# Recognition of a DUF2442 protein by a nanobody

Target sequence: MILEVTHATYLDGYNLKLVFNHTIERVVDLSHELDGEIFVPLHDMDYFKSFFIDCGTISWKNGADIAPEYLFFISQKVGEKVSEDEVEMENKVSGLYSLGNVG

Starting nanobody: EVQLQESGGGLVQAGGSLRLSCAASGSISSILSMGWYRQAPGKQREVVAVIFSSGSAYYVDSVKGRFTISRDNAKNTVYLQMNSLKPEDTAVYYCNVVLGGDEVTEEWGKGTLVTVSS

In silico complex, binder last:
Amino acid sequence: MILEVTHATYLDGYNLKLVFNHTIERVVDLSHELDGEIFVPLHDMDYFKSFFIDCGTISWKNGADIAPEYLFFISQKVGEKVSEDEVEMENKVSGLYSLGNVG
Amino acid sequence: EVQLQESGGGLVQAGGSLRLSCAASGSISSILSMGWYRQAPGKQREVVAVIFSSGSAYYVDSVKGRFTISRDNAKNTVYLQMNSLKPEDTAVYYCNVVLGGDEVTEEWGKGTLVTVSS
Repeated sequence: MILEVTHATYLDGYNLKLVFNHTIERVVDLSHELDGEIFVPLHDMDYFKSFFIDCGTISWKNGADIAPEYLFFISQKVGEKVSEDEVEMENKVSGLYSLGNVG
Repeated sequence: EVQLQESGGGLVQAGGSLRLSCAASGSISSILSMGWYRQAPGKQREVVAVIFSSGSAYYVDSVKGRFTISRDNAKNTVYLQMNSLKPEDTAVYYCNVVLGGDEVTEEWGKGTLVTVSS
């Protein structure tokens, strides 16, 4: 299945609540993910809060975006009960980032 | 079409307690999360607490240990127990629900005023 961010809500700090594929809820902390040059404007909290959903992920007007698979990979589950779709997506995304990295 | 009915706001002295309630009604097939946000005069709306479909909760730091969010899925109702209230908790409190389905949508209540006097 194709992973898409279908809803995003600002929480506080650099924390967002994300809904993937209409059903999967995750919380993501982006405080350590905004180091690239294109992300420098996001250090202004009002600009960070101006995110929107475009092409299945969170985006900002300056062209910054973050891959939905990466958002999912770094996100925290919001409970112990998970659907079969969520488990399948976890296995797929984990394989994507674990195979590419030594750790 | 979804309607949100908030209740439980009011005037309370610092150190006191209030319990907010919000019932969702209408054409409800799936609720993903429910939550409470607040807006003090001259400030932006901010998160207070969110409770997810799993029953897990997220709180802003300033209310941790004092506020407890809970939900009753049979009644499609979210609650916020507010203890040890402080004057800085004074705000209009808004109920929020996120609905799943073909399109994920977000609905907001009209708000209930909480005033904490010193």

The target is a DUF2442 domain-containing protein from Sulfuricurvum sp., possibly one domain of it. The site includes strand residues His7, Leu11, Asp12, Lys17, Val19, Thr23, Glu25 and Val27, and loop residues His22 and Val78. The nanobody meets it with its three binding loops, CDR1 to CDR3, and part of its framework. Numbering is sequential along each chain and follows no antibody scheme.

Every structure and binding effect described here is predicted by computation, not measured. Each variant changes the nanobody and is compared with the parent sequence, the best design up to that point.

## CDR1 and CDR2 against the strands

Isoleucine in place of Leu32, together with aspartate in place of Tyr58, ranks far lower. In the parent sequence, Leu32 rests on the target's Val19, Thr23 and Glu25, while Tyr58 covers target Leu11 and Asp12 and hydrogen-bonds to the latter. The variant has no reliable docking position. A carboxylate beside Asp12 is a plausible liability, but the two changes cannot be separated.

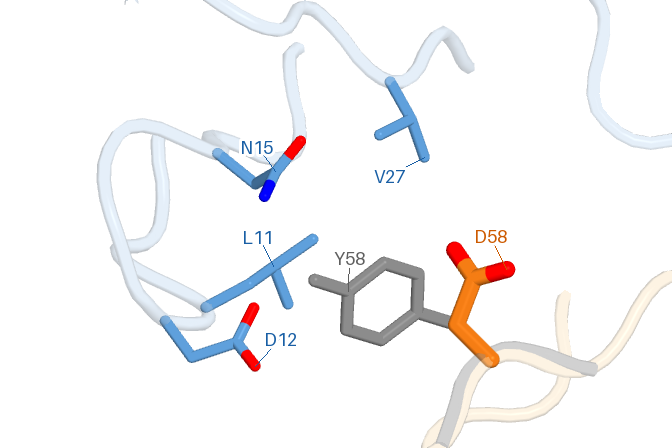
Aspartate in place of Tyr58, overlaid on the parent pose near target Leu11 and Asp12, with the old side chain gray, the new one orange and target residues blue. In every panel, a dashed line is a polar contact in that particular model; some don't hold up in repeat predictions, and the text doesn't count them.

With glycine in place of Phe52, the nanobody is predicted to bind worse. The ring lies across the target's Lys17, Glu25, Val27 and Val78. Without it the nanobody docks differently, and Gly52 only grazes target Leu11 and Asp12. A side chain here seems to help fix the orientation.

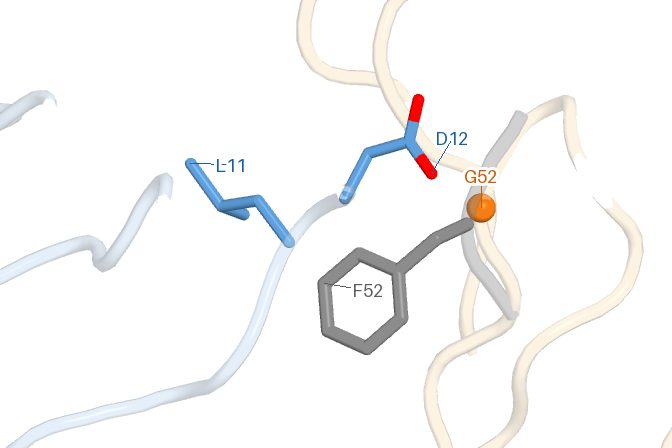
Glycine in place of Phe52 near target Leu11 and Asp12, with the parent laid onto the new pose.

Arginine in place of Ser54 is inferior by the score. Serine hydrogen-bonds to the backbone of target Val78, whereas arginine reaches that of Lys81. The pose shifts, and the binder's Val104 loses its packing on target His22. The long side chain may gain its bond at the expense of fit elsewhere.

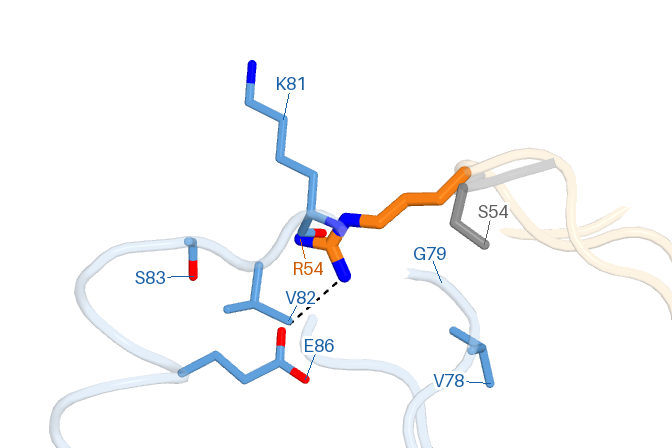
Arginine in place of Ser54, with target Val78, Gly79 and Lys81.

A variant with glutamate in place of Leu32 ranks far lower, and no dependable complex emerges. The change puts a negative charge where leucine covers the target's Val19, Thr23 and Glu25. Lost nonpolar contact and repulsion from Glu25 are both likely costs.

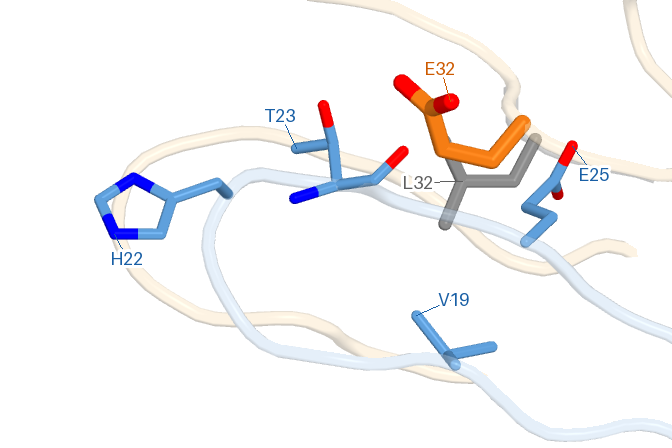
Glutamate in place of Leu32, with target Val19, Thr23 and Glu25.

Predicted binding is much worse with arginine in place of Ser53. Serine hydrogen-bonds to target Glu25 through both backbone and side chain. Arginine might seem a natural partner for that acid, yet the model finds no convincing pose, perhaps for lack of room.

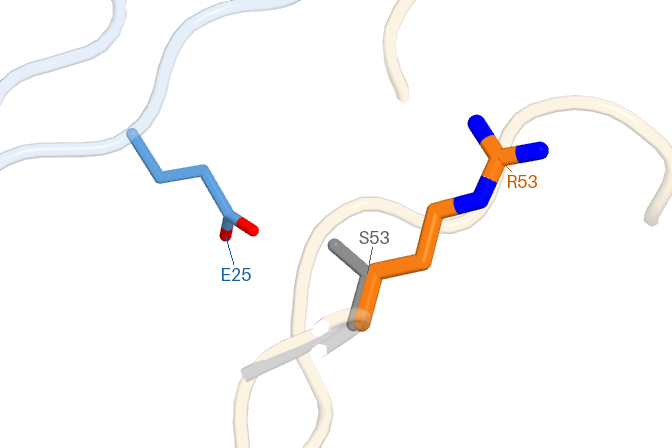
Arginine in place of Ser53, overlaid on the parent pose beside target Glu25.

## CDR2 and its neighbors

Asparagine in place of both Phe52 and Glu103 ranks far lower and leaves the docking uncertain. Glu103 only brushes target His22, whereas Phe52 spans the patch from target Lys17 to Val78. Exchanging that ring for a small polar amide is the likelier cause, though neither change is tested alone.

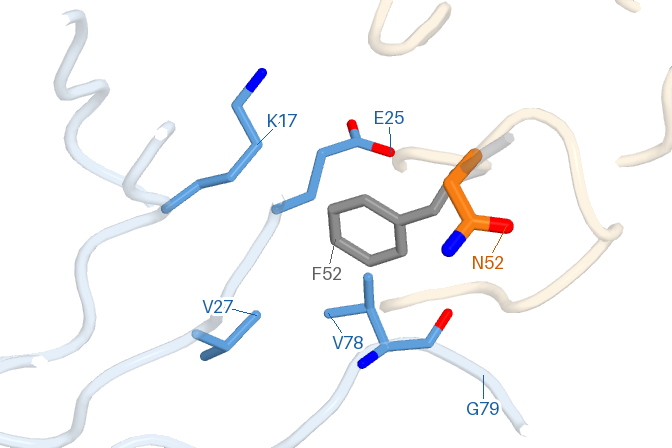
Asparagine in place of Phe52, overlaid on the parent pose with target Lys17, Glu25, Val27 and Val78.

Valine in place of Phe52, with aspartate in place of Ser56, is far inferior by the score. No trustworthy pose results. Valine is nonpolar but may be too short to reach the ring's partners. Aspartate, meanwhile, brings a charge to where serine skims the target's Val78 and Gly79, and either change could be responsible.

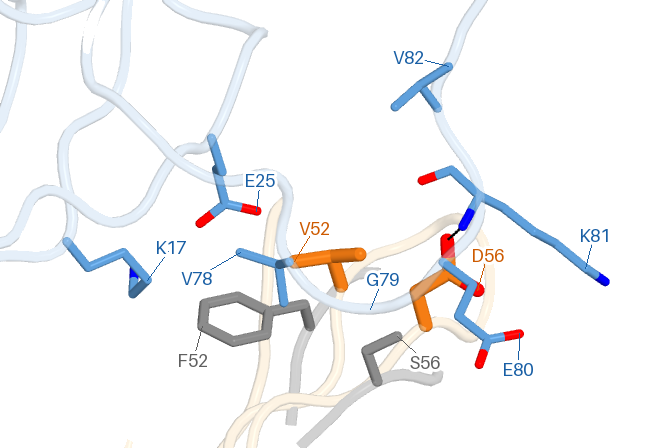
Valine in place of Phe52 and aspartate in place of Ser56, with target Lys17, Glu25, Val78 and Gly79.

The variant with tryptophan in place of Phe52 and tyrosine in place of Ser54 ranks lower. Tryptophan keeps the old ring's partners and adds a hydrogen bond to target Glu25. Tyr54 leans on target Lys81, giving up serine's bond to the Val78 backbone, and the binder's Val47 gains contact with target Asp12. These contacts do not readily explain the decline.

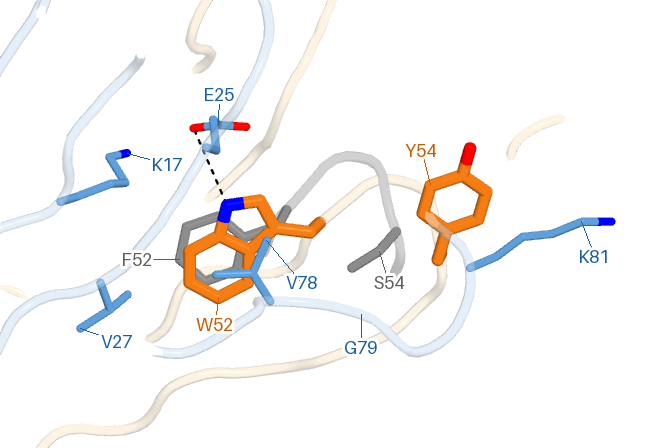
Tryptophan in place of Phe52 and tyrosine in place of Ser54, with target Lys17, Glu25, Val78 and Lys81.

Alanine in place of both Ser53 and Gly101 leaves the ranking about level. Their hydrogen bonds to target Glu25 and His22, respectively, disappear, and neither alanine holds a lasting contact. The binder's Leu32 also leaves target Val19, but its Tyr58, Val104 and Glu106 pick up target Val27, Val19 and Thr9, respectively. Ser53's bonds thus appear replaceable, which supports crowding as the difficulty with arginine.

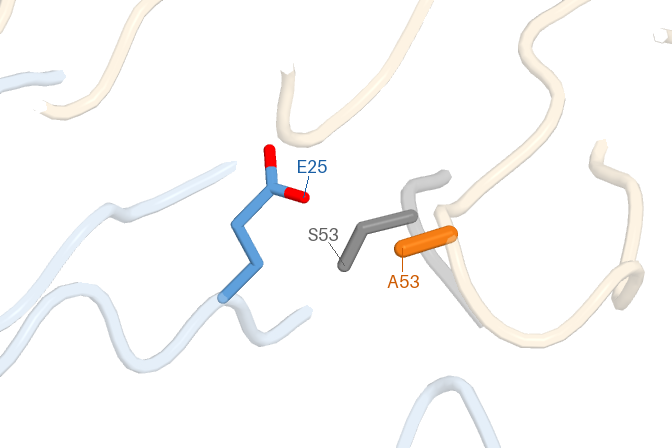
Alanine in place of Ser53, beside target Glu25.

With tyrosine in place of both Phe52 and Asp102, the design is predicted to bind much worse and has no secure pose. The first change adds only a hydroxyl to the ring over target Lys17 and Val27, but a buried hydroxyl needs a partner. The second adds bulk where aspartate scarcely meets target His22. Their shares of the loss are unknown.

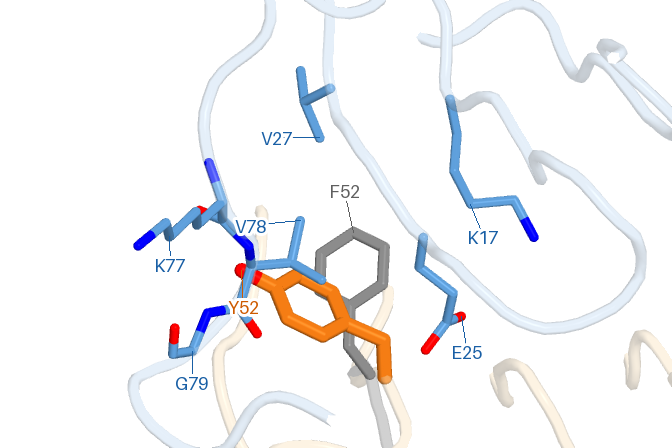
Tyrosine in place of Phe52, overlaid on the parent pose with target Lys17, Glu25, Val27 and Val78.

Asparagine in place of Leu32, combined with arginine in place of Phe52, ranks far lower. The nonpolar side chains covering target Val19 and Val27 both become polar, and the complex cannot be placed with confidence. Any attraction between arginine and target Glu25 apparently fails to compensate.

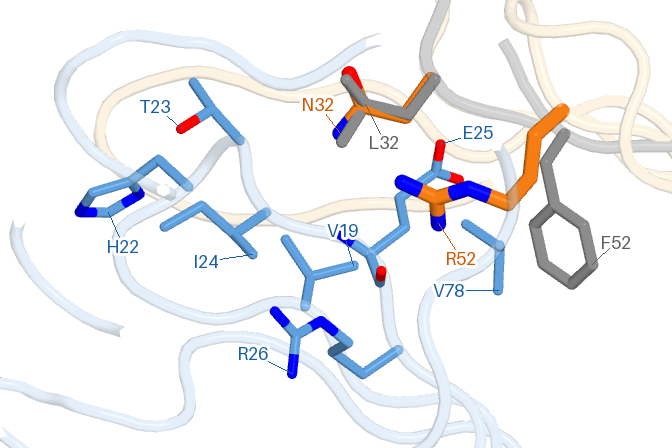
Asparagine in place of Leu32 and arginine in place of Phe52, overlaid on the parent pose with target Val19, Thr23, Glu25 and Val78.

## The flanks of CDR2

Arginine in place of Tyr58 is far inferior by the score, with no credible docking. It could in principle pair with target Asp12, but it removes the ring that lies on Leu11. Since variants with either charge here fare badly, the ring's packing probably matters more than charge pairing.

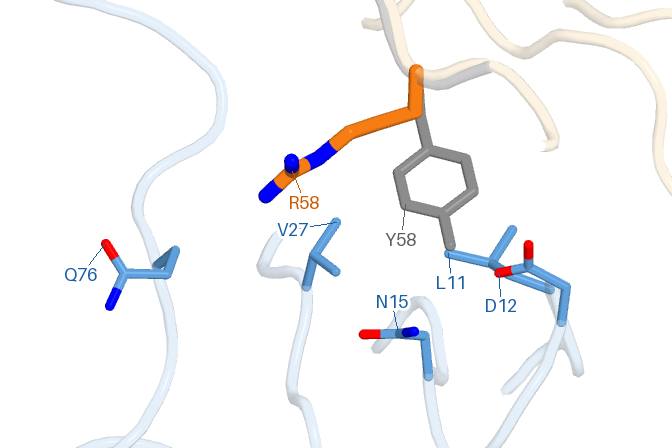
Arginine in place of Tyr58, overlaid on the parent pose with target Leu11 and Asp12.

Alanine in place of Ser56 ranks higher. Serine makes only glancing contact with target Val78 and Gly79, whereas alanine packs against Val78. The binder's Val47 also gains contact with target Asp12. Dropping a hydroxyl with no evident partner probably suits the nonpolar valine. This variant becomes the parent sequence.

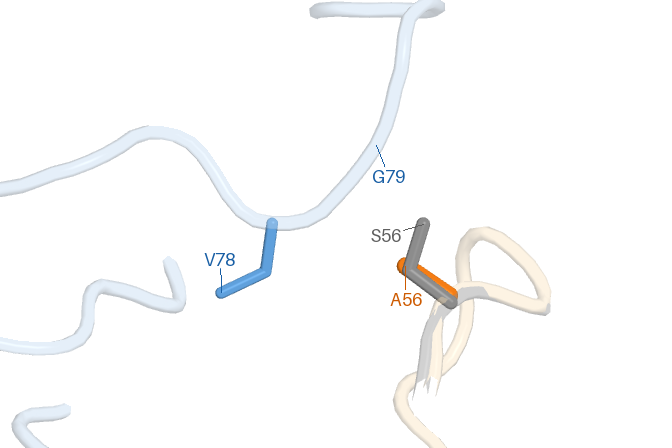
Alanine in place of Ser56, with target Val78 and Gly79.

Leucine in place of Phe52, together with threonine in place of Val98, is predicted to bind better. Leucine keeps the packing on target Lys17 and Glu25 but lets go of Val27 and Val78. Threonine hydrogen-bonds to target Lys17, which valine hardly reaches. The binder's Ser33 gains backbone and side-chain bonds to target Glu25, and its Tyr58 now meets target Asn15. Lost are the binder's Gln44 bond to target Lys49, its Val47 contact with Asp12 and its Ser53 backbone bond to Glu25.

A smaller nonpolar residue may let polar groups settle around the target's Lys17 and Glu25, although neither change can take the credit alone. Both join Ala56 in the parent sequence.

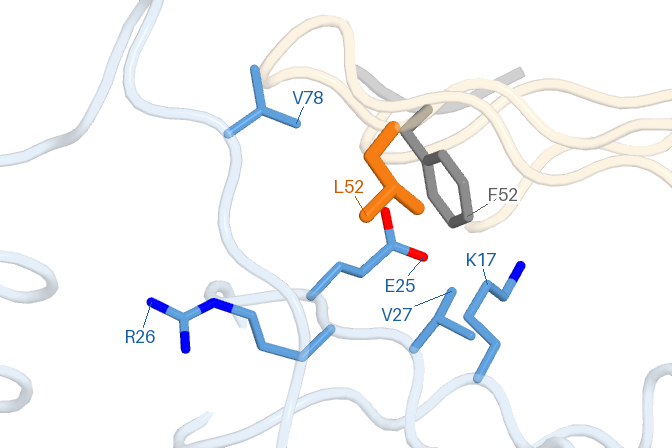
Leucine in place of Phe52, with target Lys17, Glu25, Val27 and Val78.

Phenylalanine in place of Leu52, with aspartate in place of Tyr58, ranks far lower and yields no reliable complex. Phenylalanine is accommodated over target Lys17 and Glu25 in earlier parents, so suspicion falls on the aspartate, which removes the ring from target Leu11 and Asn15. The pairing leaves this unproven.

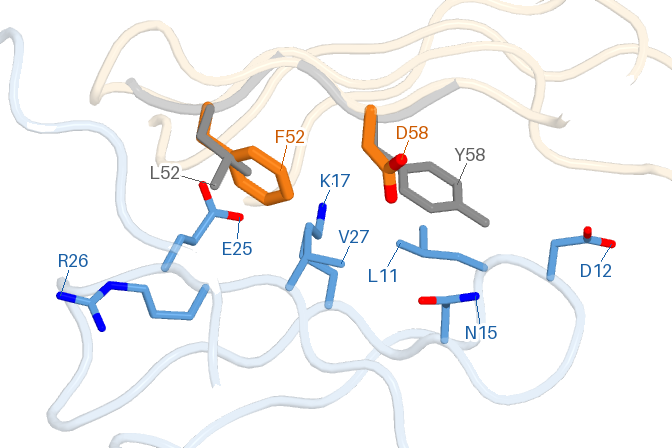
Phenylalanine in place of Leu52 and aspartate in place of Tyr58, overlaid on the parent pose with target Leu11, Asn15, Lys17 and Glu25.

A design with glycine in place of Ser33 and asparagine in place of Tyr58 is also predicted to bind much worse. Its pose is unresolved. Glycine lacks the hydroxyl that bonds to target Lys17 and Glu25, and asparagine offers little cover for target Leu11. Either loss might be enough.

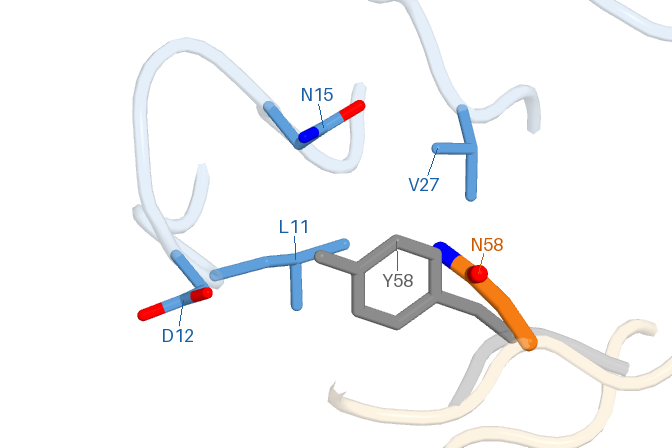
Asparagine in place of Tyr58, overlaid on the parent pose with target Leu11 and Asn15.

## The surface around target His22

Glutamine in place of Leu32, with threonine in place of Asp102, is inferior by the score. Glutamine stays on target Glu25 and bonds to the His22 backbone, but abandons Val19 and Thr23. Thr102 keeps the backbone bond that Asp102 now makes to His22. The binder's Ser53 regains bonds to target Glu25, while its Gly101 loses a backbone bond with His22 and its Val104 slips off that residue. The new hydrogen bonds seem a poor exchange for the lost packing.

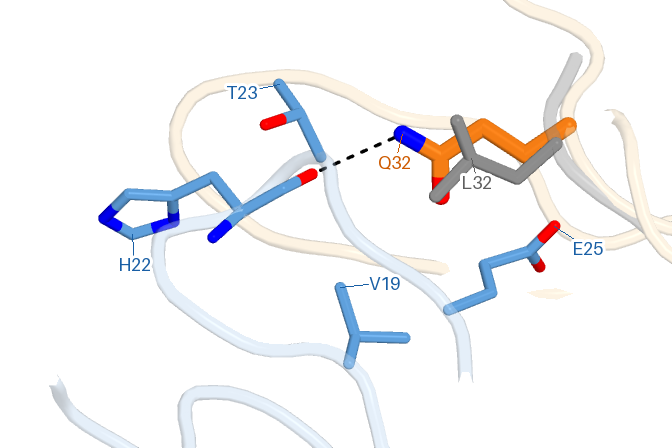
Glutamine in place of Leu32, with target Val19, His22, Thr23 and Glu25.

Aspartate in place of Ser54 and glycine in place of Val104 together rank lower. Ser54, now only loosely in touch with the target, gives way to a side chain resting on target Gly79. Valine packs on target His7, Val19 and His22, whereas glycine offers just a backbone bond to His7. The binder's Asp102 also loses its bond to His22. The missing valine is a plausible cause, though the aspartate may contribute.

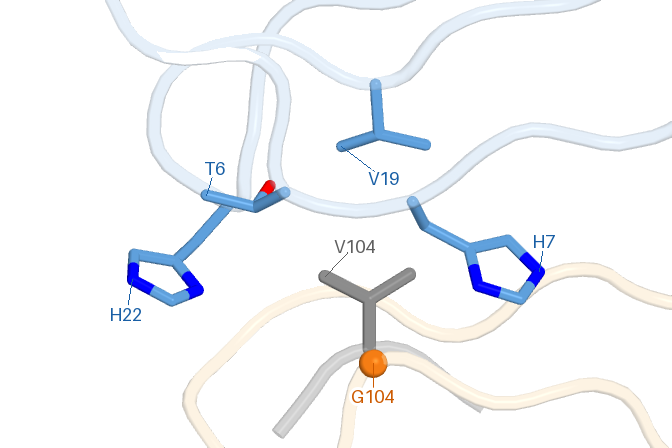
Glycine in place of Val104, with target His7, Val19 and His22.

Isoleucine in place of Val104 makes little difference to the ranking. It covers the same target residues, His7, Val19 and His22. The binder's Ser54 gains a backbone-to-backbone bond with target Lys81, while its Gly101 loses one with His22. The extra carbon seems tolerated without benefit, and the parent sequence keeps valine.

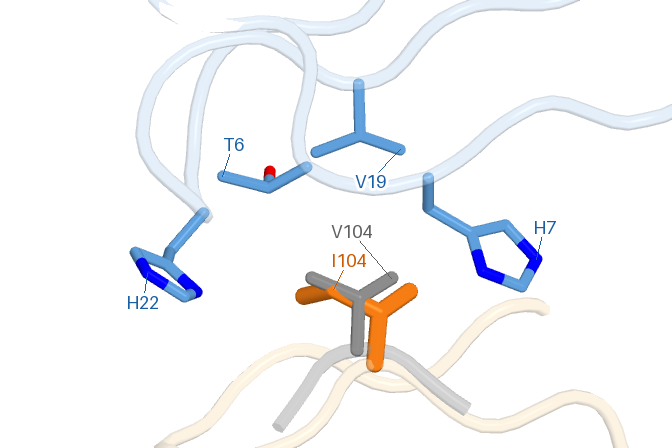
Isoleucine in place of Val104, with target His7, Val19 and His22.

## The interface as a whole

The best design carries leucine in place of Phe52, alanine in place of Ser56 and threonine in place of Val98. It ranks far higher than the starting nanobody, and its predicted interface is moderately confident.

Final sequence: EVQLQESGGGLVQAGGSLRLSCAASGSISSILSMGWYRQAPGKQREVVAVILSSGAAYYVDSVKGRFTISRDNAKNTVYLQMNSLKPEDTAVYYCNVTLGGDEVTEEWGKGTLVTVSS

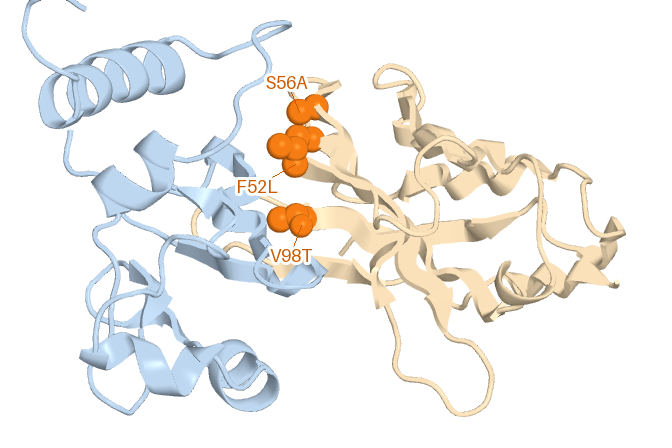
The final complex, with the target pale blue, the nanobody pale orange and the side chains that differ from the start as orange spheres.

The predictions favor well-fitted nonpolar side chains around a few polar contacts. On the binder, that means leucine at 32 over target Val19 and Thr23, tyrosine at 58 over target Leu11, alanine at 56 against target Val78, and valine or isoleucine at 104 against target His7, Val19 and His22. Binder position 52 does best with leucine, accompanied by threonine at 98. That threonine and the binder's Ser33 supply short hydrogen-bonding groups for target Lys17, with Ser33 also serving Glu25, while the CDR3 backbone holds target His22.

The predictions argue against charged or polar replacements at binder positions 32 and 58, glycine at 52, and arginine at 53 or 54. Combinations with polar, shorter or bulkier residues at 52, or glycine at 104, also rank lower. On this surface, a nearby opposite charge or an extra hydrogen bond is not enough to justify giving up a well-packed side chain.